Editing a minibinder against the toxin YoeB

The target was YoeB from the Patescibacteria group, a member of a family of ribonuclease toxins found in bacterial toxin-antitoxin systems.

Target sequence, possibly a single domain of the protein: MMKIFLHPRFVKESDKLPKRIRTKLAFLLEVLAQNPFNDLLHTKKLAGDAAGFLSFRVTRDWRVIFYFQGKDTIEVLKVAHRKDVYK

Starting minibinder, 92 residues: LPLNLSQKLPLPKRMRRFFRRLAARIEADPAGFTAGDIFDLYDDVFDGGDDDDDDGDDDEDEYNPHIFAAASRFYQANGVRAFLRALRFNLQ

Modelled complex:
Amino acid sequence: MMKIFLHPRFVKESDKLPKRIRTKLAFLLEVLAQNPFNDLLHTKKLAGDAAGFLSFRVTRDWRVIFYFQGKDTIEVLKVAHRKDVYK
Amino acid sequence: LPLNLSQKLPLPKRMRRFFRRLAARIEADPAGFTAGDIFDLYDDVFDGGDDDDDDGDDDEDEYNPHIFAAASRFYQANGVRAFLRALRFNLQ
Repeated sequence: MMKIFLHPRFVKESDKLPKRIRTKLAFLLEVLAQNPFNDLLHTKKLAGDAAGFLSFRVTRDWRVIFYFQGKDTIEVLKVAHRKDVYK
Repeated sequence: LPLNLSQKLPLPKRMRRFFRRLAARIEADPAGFTAGDIFDLYDDVFDGGDDDDDDGDDDEDEYNPHIFAAASRFYQANGVRAFLRALRFNLQ
């Protein structure tokens, strides 16, 4: 079970989402804590300038960016459109 | 978690559409069905409104925002055959 810390940017961005997306996201964060590589998340390691970060899917077009902060902790940074993940 | 697919659920339009598409997808290729299909079909019905031809004007049909979690949890716990039976039971 991973500890999940939510960056203030992620909290602010997620508060703007429709309720059904926020509810889906809350479930996906529970899945993330249990197994960050669960198939449901479609977790990807990012490359290039974003190396060291990972993403998981919220919808087909929207990703959450996170990274491992030690062996037992994840910090969730932001919500990004898949075209903007490296920006 | 208020939703359990083992019980017959009241099905607003979008929930019924979601269940119908899931059942049809499983029937087409049960061996190929994965949790990703639940994700994709949920997005099509609830999130991808730009290609949605649902002419129902029930935007408040989102009263069951937990259906994604319930469907995902049921499938992962019970497998595809039990999931299809639960979907069909709810669609009766």

The site on the target combined a helix bearing R20, T23, K24 and F27, a stretch from N38 to H42, and a strand and loop running from R57 to R60. It thus placed several basic side chains beside a hydrophobic patch around F27 and L40. The binder faced it with its second and third helices. All complexes were computer models, and every binding outcome was predicted from them rather than measured. Each candidate was made from the best design so far, the incumbent, and its edits were carried forward only if it displaced that design.

1. The first candidate combined D43S and D47S in helix 2. Binder D43 had formed a salt bridge with target K24, rested against T59 and hydrogen-bonded to the backbone of R60, while binder D47 had paired with target R20 and touched I21. When introduced together, the edits impaired predicted binding. No reliable pose emerged. Shortening and neutralizing two acids that faced a basic surface may have been responsible, but their effects could not be separated.

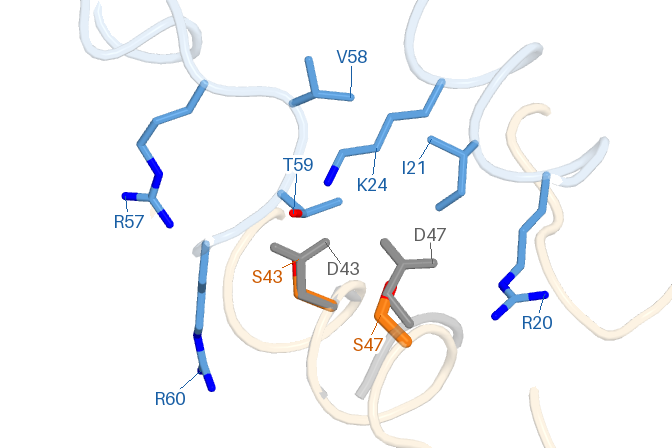
D43S and D47S laid onto the earlier pose, with old side chains in gray, new ones in orange and target residues, including R20, K24 and R60, in blue. Each close-up shows one of several predicted models, with close polar atoms joined by dashes; only those that persist from model to model count as bonds in the text.

2. E62W and Q76I placed hydrophobic side chains on helix 3, where E62 had made no lasting target contact and Q76 had only grazed target N38. The pair was a predicted loss for binding. The binder could not be placed with confidence, and the sparse original contacts did not explain why.

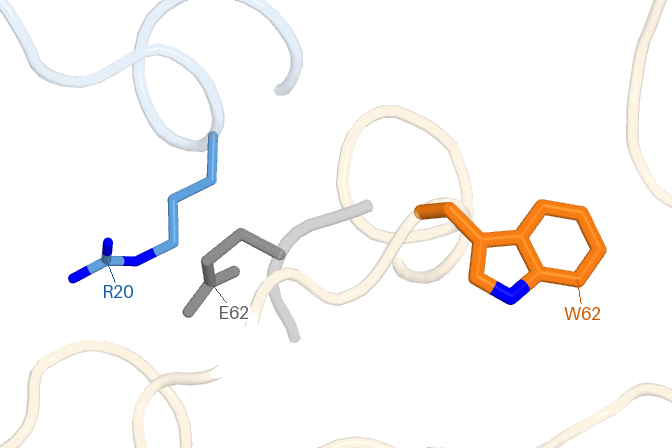
E62W superimposed on the earlier pose, near target R20.

3. Q76E alone exchanged the amide at the edge of target N38 for an acid of similar size. With this edit, the binder was expected to bind the target less well. Its pose was uncertain. Since shape was largely preserved, the added charge or the lost hydrogen-bond donor may have mattered.

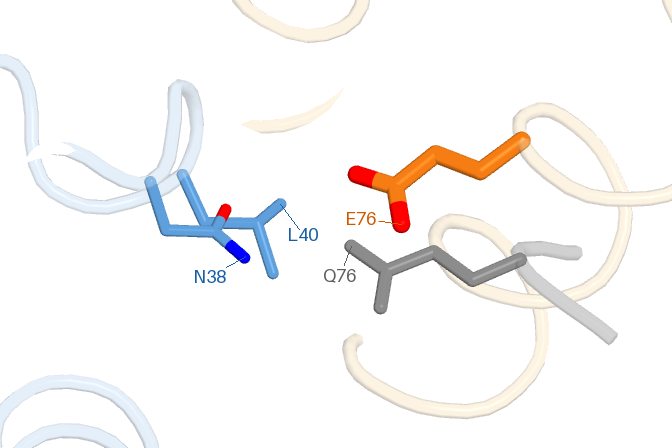
Q76E with target N38 and L40.

4. H66L replaced a helix 3 histidine that had leaned against target T23. In this binder, the edit impaired modelled binding. No dependable arrangement of the chains was obtained, so a preference for a polar residue beside the threonine remained a conjecture.

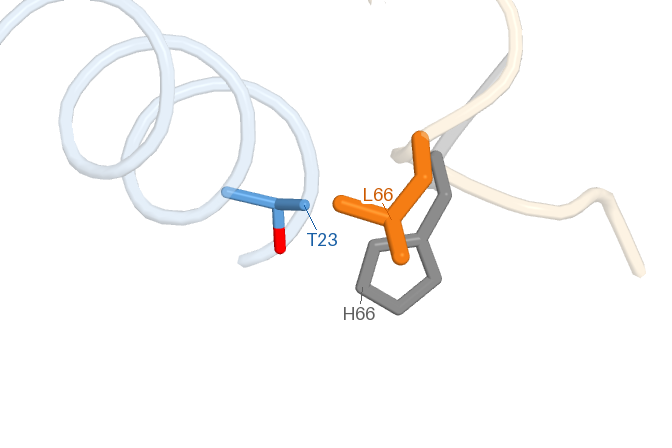
H66L laid onto the earlier pose, beside target T23.

5. E62F put an aromatic ring in place of a binder glutamate that had no consistent partner on the target. It was a computed loss for binding and left the pose unresolved. No lost contact accounted for this, although removing an acid could have weakened long-range attraction to the basic site.

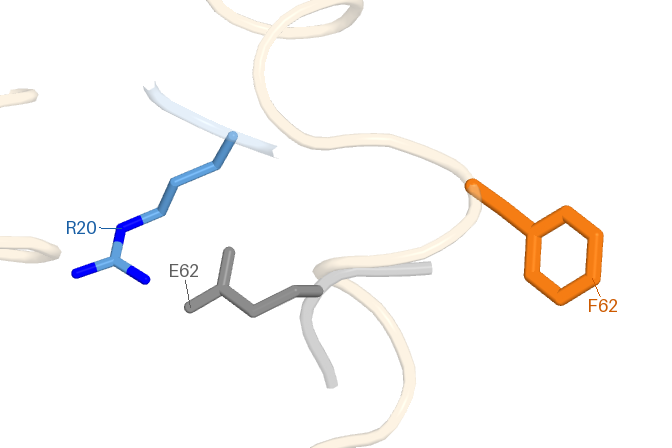
E62F overlaid on the earlier pose, with target R20.

6. A35L enlarged a helix 2 residue that had brushed target L40, and H66Q replaced the histidine lying against target T23. With both edits made, the binder was predicted to bind worse. The model offered no trustworthy pose, so crowding by the leucine could not be distinguished from loss of the histidine ring.

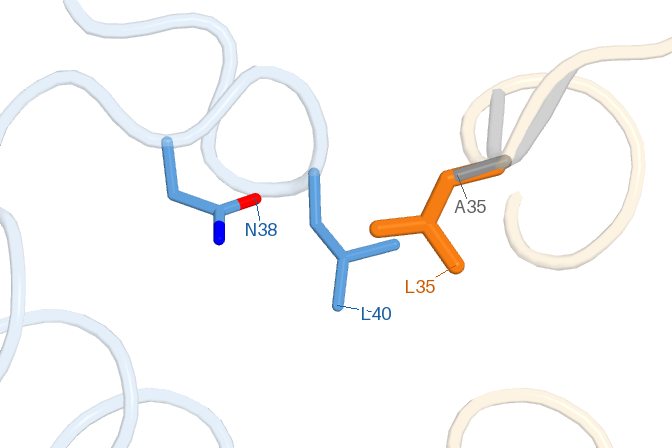
A35L on the earlier pose, with target N38 and L40.

7. D43S was next paired with Q76S. The binder's aspartate had engaged target K24, T59 and R60, whereas its glutamine had scarcely reached target N38. Together, the edits impaired predicted binding. The new contacts could not be established; either serine may have been too short to reach the former partners.

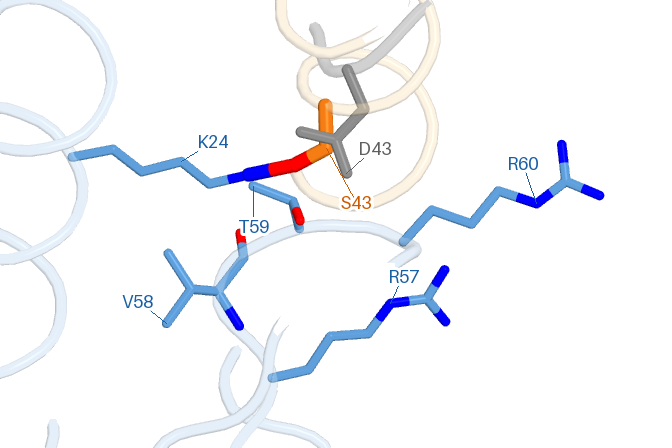
D43S with target K24 and R57 to R60.

8. Y42Q and D47H altered two helix 2 residues, the tyrosine that had lain against target K24 and the aspartate that had met target R20 and I21. The combination was a loss for modelled binding. No convincing pose was found, and the cost could have come from either substitution.

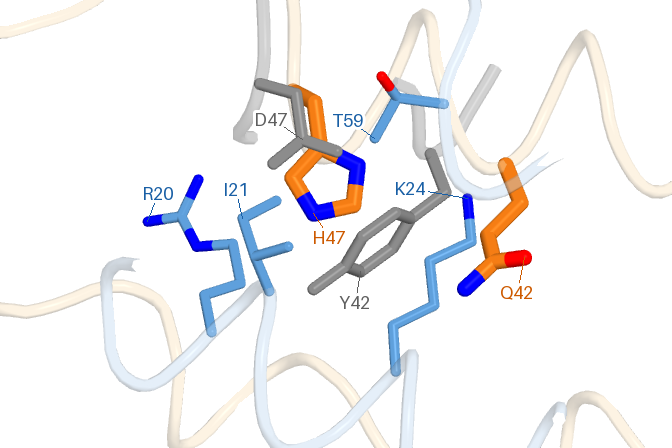
Y42Q and D47H with target R20, I21, K24 and T59.

9. F39Q removed a helix 2 ring seated among target K24, R57, V58 and T59, while D43H replaced the acid paired with that same lysine. This candidate was expected to bind more weakly than the incumbent. Its placement was unreliable, and with two neighbouring contacts altered at once, neither edit could be judged individually.

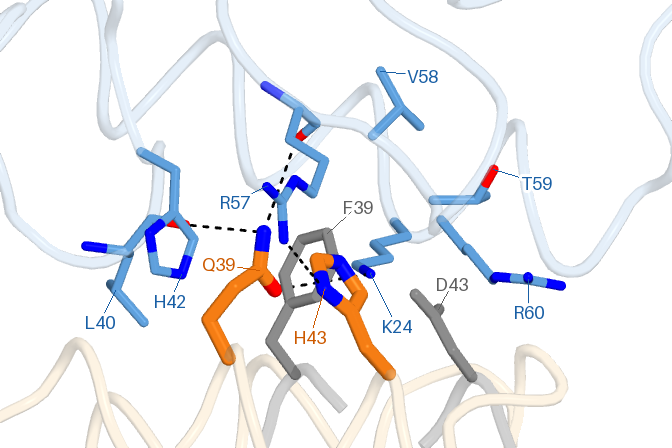
F39Q and D43H with target K24, L40, H42 and R57 to R60.

10. D43S was combined with F68Q, changing both the aspartate that had bridged to target K24 and a helix 3 ring that had contacted target K24, F27 and L40. When introduced, these edits impaired computed binding, again without a settled pose. Lost hydrophobic packing was a plausible contributor. However, peripheral edits had behaved similarly, which suggested that the starting pose was marginal and easily upset.

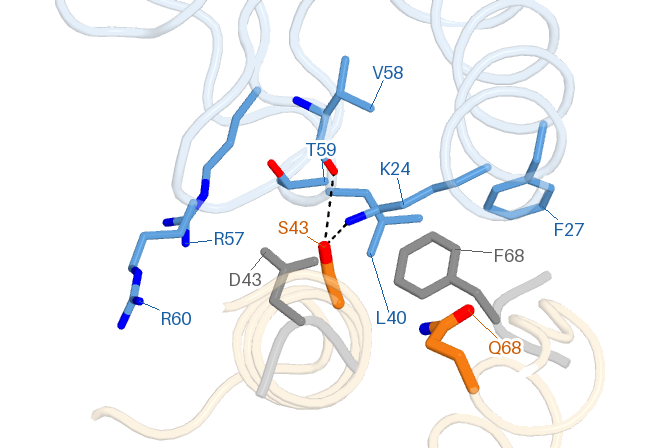
D43S and F68Q with target K24, F27, L40 and R57 to R60.

11. F39D put an acid in place of the ring lying against target K24 and R57 to T59, and D47E lengthened the acid paired with target R20. The pair was a predicted gain for binding, and this candidate became the incumbent. The pose shifted: binder D39 hydrogen-bonded to target H42, while binder E47 held no steady contact. Binder D43 gained a salt bridge to target R57, and binder H66 and A69 reached target F27 and L40, respectively. Binder F68 left target F27, and binder D40 lost a backbone hydrogen bond to target R60. The benefit may have come from this overall reseating and could not be assigned to one edit.

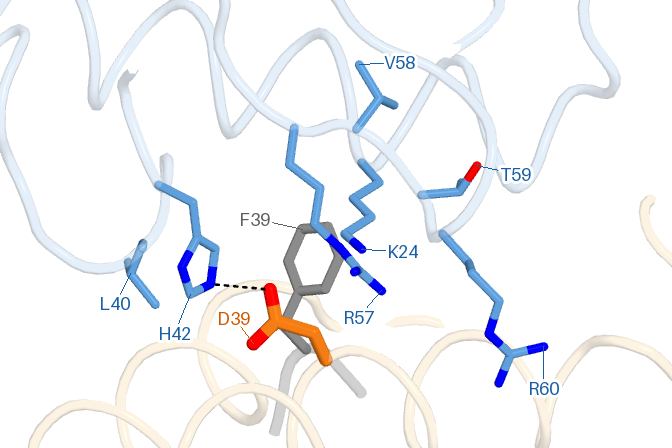
F39D with target K24, L40, H42 and R57 to R60.

12. D61E added a methylene group to a helix 3 acid that had no regular contact with the target. With this edit, the binder was predicted to bind about equally well, and the incumbent stood. The glutamate also lacked a partner, as might be expected of a charge-preserving change outside the contact surface.

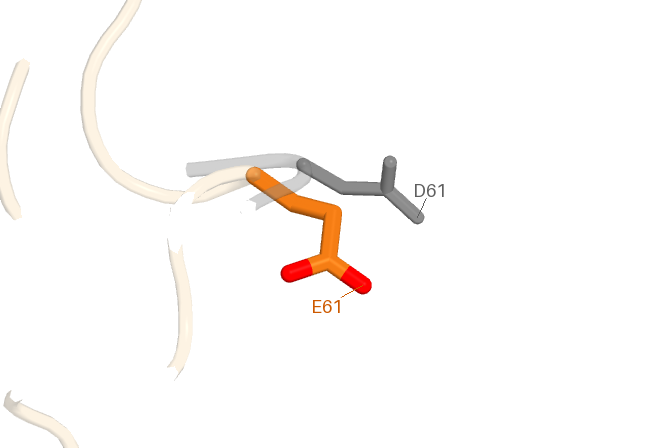
D61E, with no target residue near enough to be drawn.

13. D40T replaced the helix 2 aspartate that had formed salt bridges with target R57 and R60. Introduced into the incumbent, it impaired predicted binding. The threonine made no persistent contact. Binder D44 also lost its bridge to target R60 and binder A69 left target L40, although binder F46 gained contact with target K24. An acid at position 40 probably helped hold helix 2 against the arginines.

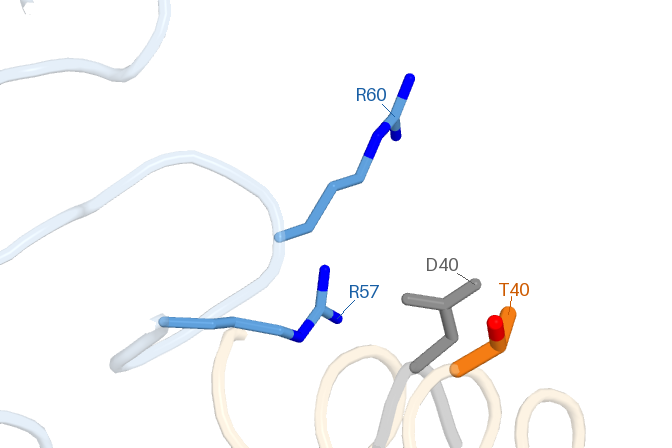
D40T with target R57 and R60.

14. D39Q changed the binder aspartate that had hydrogen-bonded to target H42, and D61E again lengthened the unpartnered acid on helix 3. The combination was a large predicted gain for binding, and both edits passed into the new incumbent. In a shifted pose, binder Q39 lay against target K24 and R57 and hydrogen-bonded to K24 and the backbone of L40. Binder A35 settled against target D39 and L40, and the backbone of binder G36 bonded to target H42. Binder D40 gave up its bridge to target R60, and binder P65 and H66 parted from target F27. Because E61 still lacked a steady contact and D61E alone had been neutral, D39Q was the likely cause. Glutamine reaches farther than aspartate and can both donate and accept hydrogen bonds, which may have let it link two parts of the site.

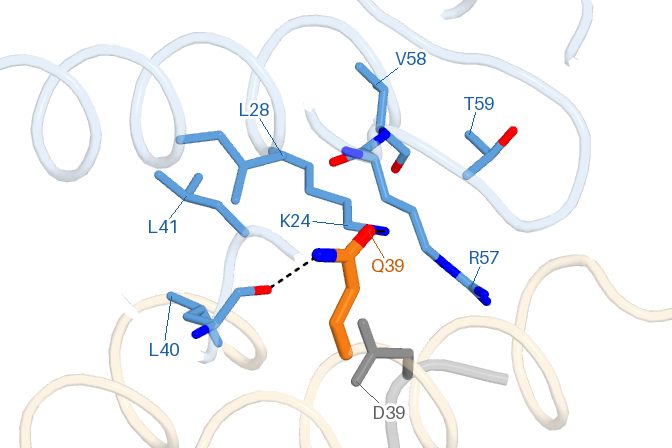
D39Q among target K24, L28, L40, L41 and R57 to T59.

15. F68Y added a hydroxyl to the binder ring nestled among target K24, F27, L28 and L40, and A69K put a long cationic side chain where alanine had touched target F27. With both made, the binder was expected to bind far worse. No credible pose remained. The hydrophobic patch probably tolerated extra bulk or polarity poorly, though either edit could have dominated.

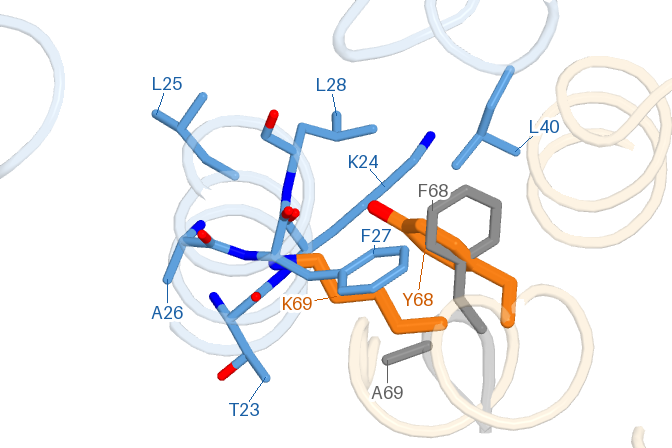
F68Y and A69K laid onto the earlier pose, with target K24, F27, L28 and L40.

16. A35Q enlarged the binder alanine resting on target D39 and L40, while R73P removed an arginine that had lain against target F27 and formed a salt bridge with E30. The pair was a large loss for computed binding, and the binder's position became indeterminate. Proline may have distorted helix 3 as well as removing those contacts, and glutamine may have crowded a close fit; neither was tested alone.

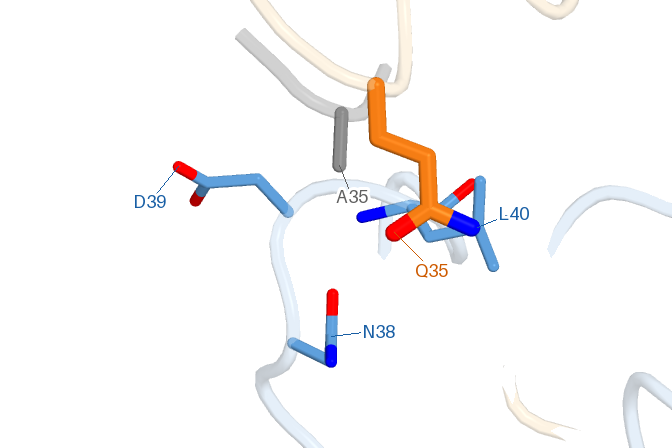
A35Q superimposed on the earlier pose, with target N38, D39 and L40.

17. P65V replaced a helix 3 proline that had touched target T23. When introduced into this binder, it improved predicted binding, and the candidate became the incumbent. The valine contacted target R20, T23 and K24. Binder E62 gained packing and a hydrogen bond with target T23, while binder F68 lost contact with target L28. The branched side chain probably fitted the threonine and the aliphatic stems of the basic residues better, and releasing the proline's backbone constraint may also have helped.

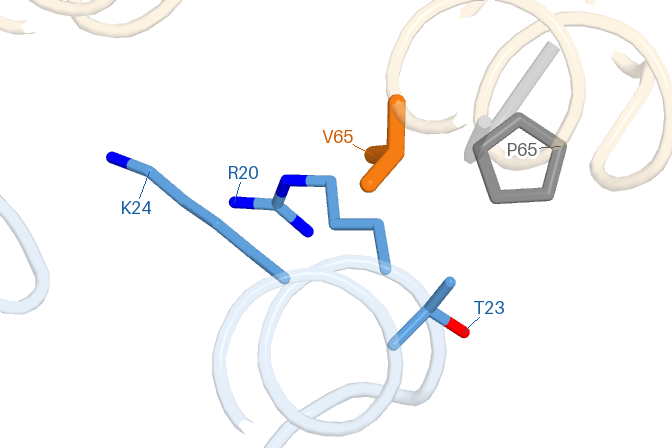
P65V with target R20, T23 and K24.

18. D43N neutralized the binder aspartate that had bridged to target K24 and R57, touched T59 and bonded to the backbone of R60. The edit was approximately binding-neutral in the prediction and was not retained. The asparagine hydrogen-bonded to target K24 and stayed against T59. Binder Q39 lost its contacts with target K24, but binder E61 gained a salt bridge to target R20 and binder E62 reached target K19. These gains may have offset the losses, making the charge at position 43 dispensable in this setting.

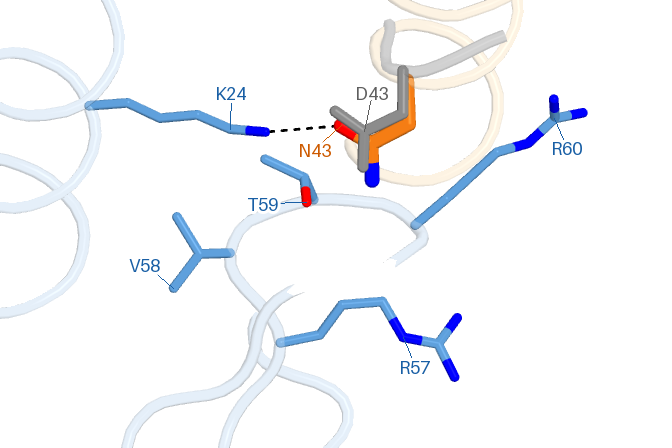
D43N with target K24 and R57 to R60.

The best design overall was candidate 17, which carried F39Q, D47E, D61E and P65V relative to the start. It was predicted to bind far better than the starting binder, and its interface was modelled with confidence.

Final sequence: LPLNLSQKLPLPKRMRRFFRRLAARIEADPAGFTAGDIQDLYDDVFEGGDDDDDDGDDDEEEYNVHIFAAASRFYQANGVRAFLRALRFNLQ

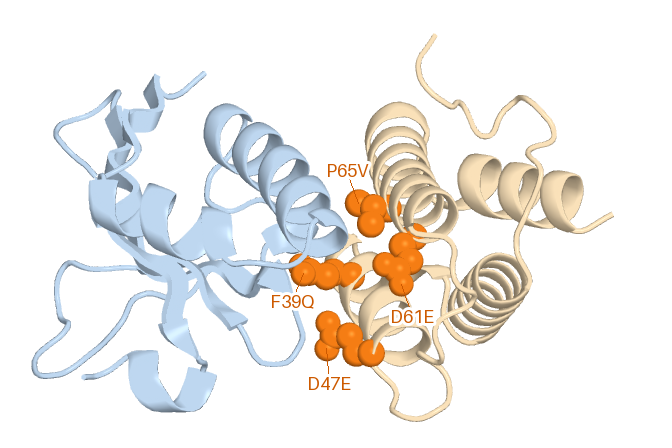
The whole final complex, with the target in pale blue, the binder in pale orange and side chains that differ from the start as orange spheres.

Taken together, the predictions favored a polar, acidic helix 2 against the target's basic surface. Glutamine at binder position 39, linking target K24 to the L40 backbone, was the preferred residue there, although it had fared worse alongside D43H in the starting design. Binder D40 engaged target H42 and R57, and threonine was a poor substitute. Binder D44 paired with target R60, and binder E47 reached target T59 and the R60 backbone, though neither was tested alone. Position 43 accepted aspartate or asparagine, suggesting that shape and hydrogen bonding mattered more than charge.

On helix 3, the predictions favored nonpolar packing: valine at position 65 against target R20, T23 and K24, and binder F68 and A69 against target F27. Polar residues bordered this patch, with binder E62, R73 and Q76 meeting target T23, E30 and N38, respectively. In the starting design, the models disfavored E62F, H66L and Q76E individually. On the weaker evidence of paired edits, they also argued against serine or histidine at position 43, larger residues at 35, more polar ones at 68 and 69, and proline at 73.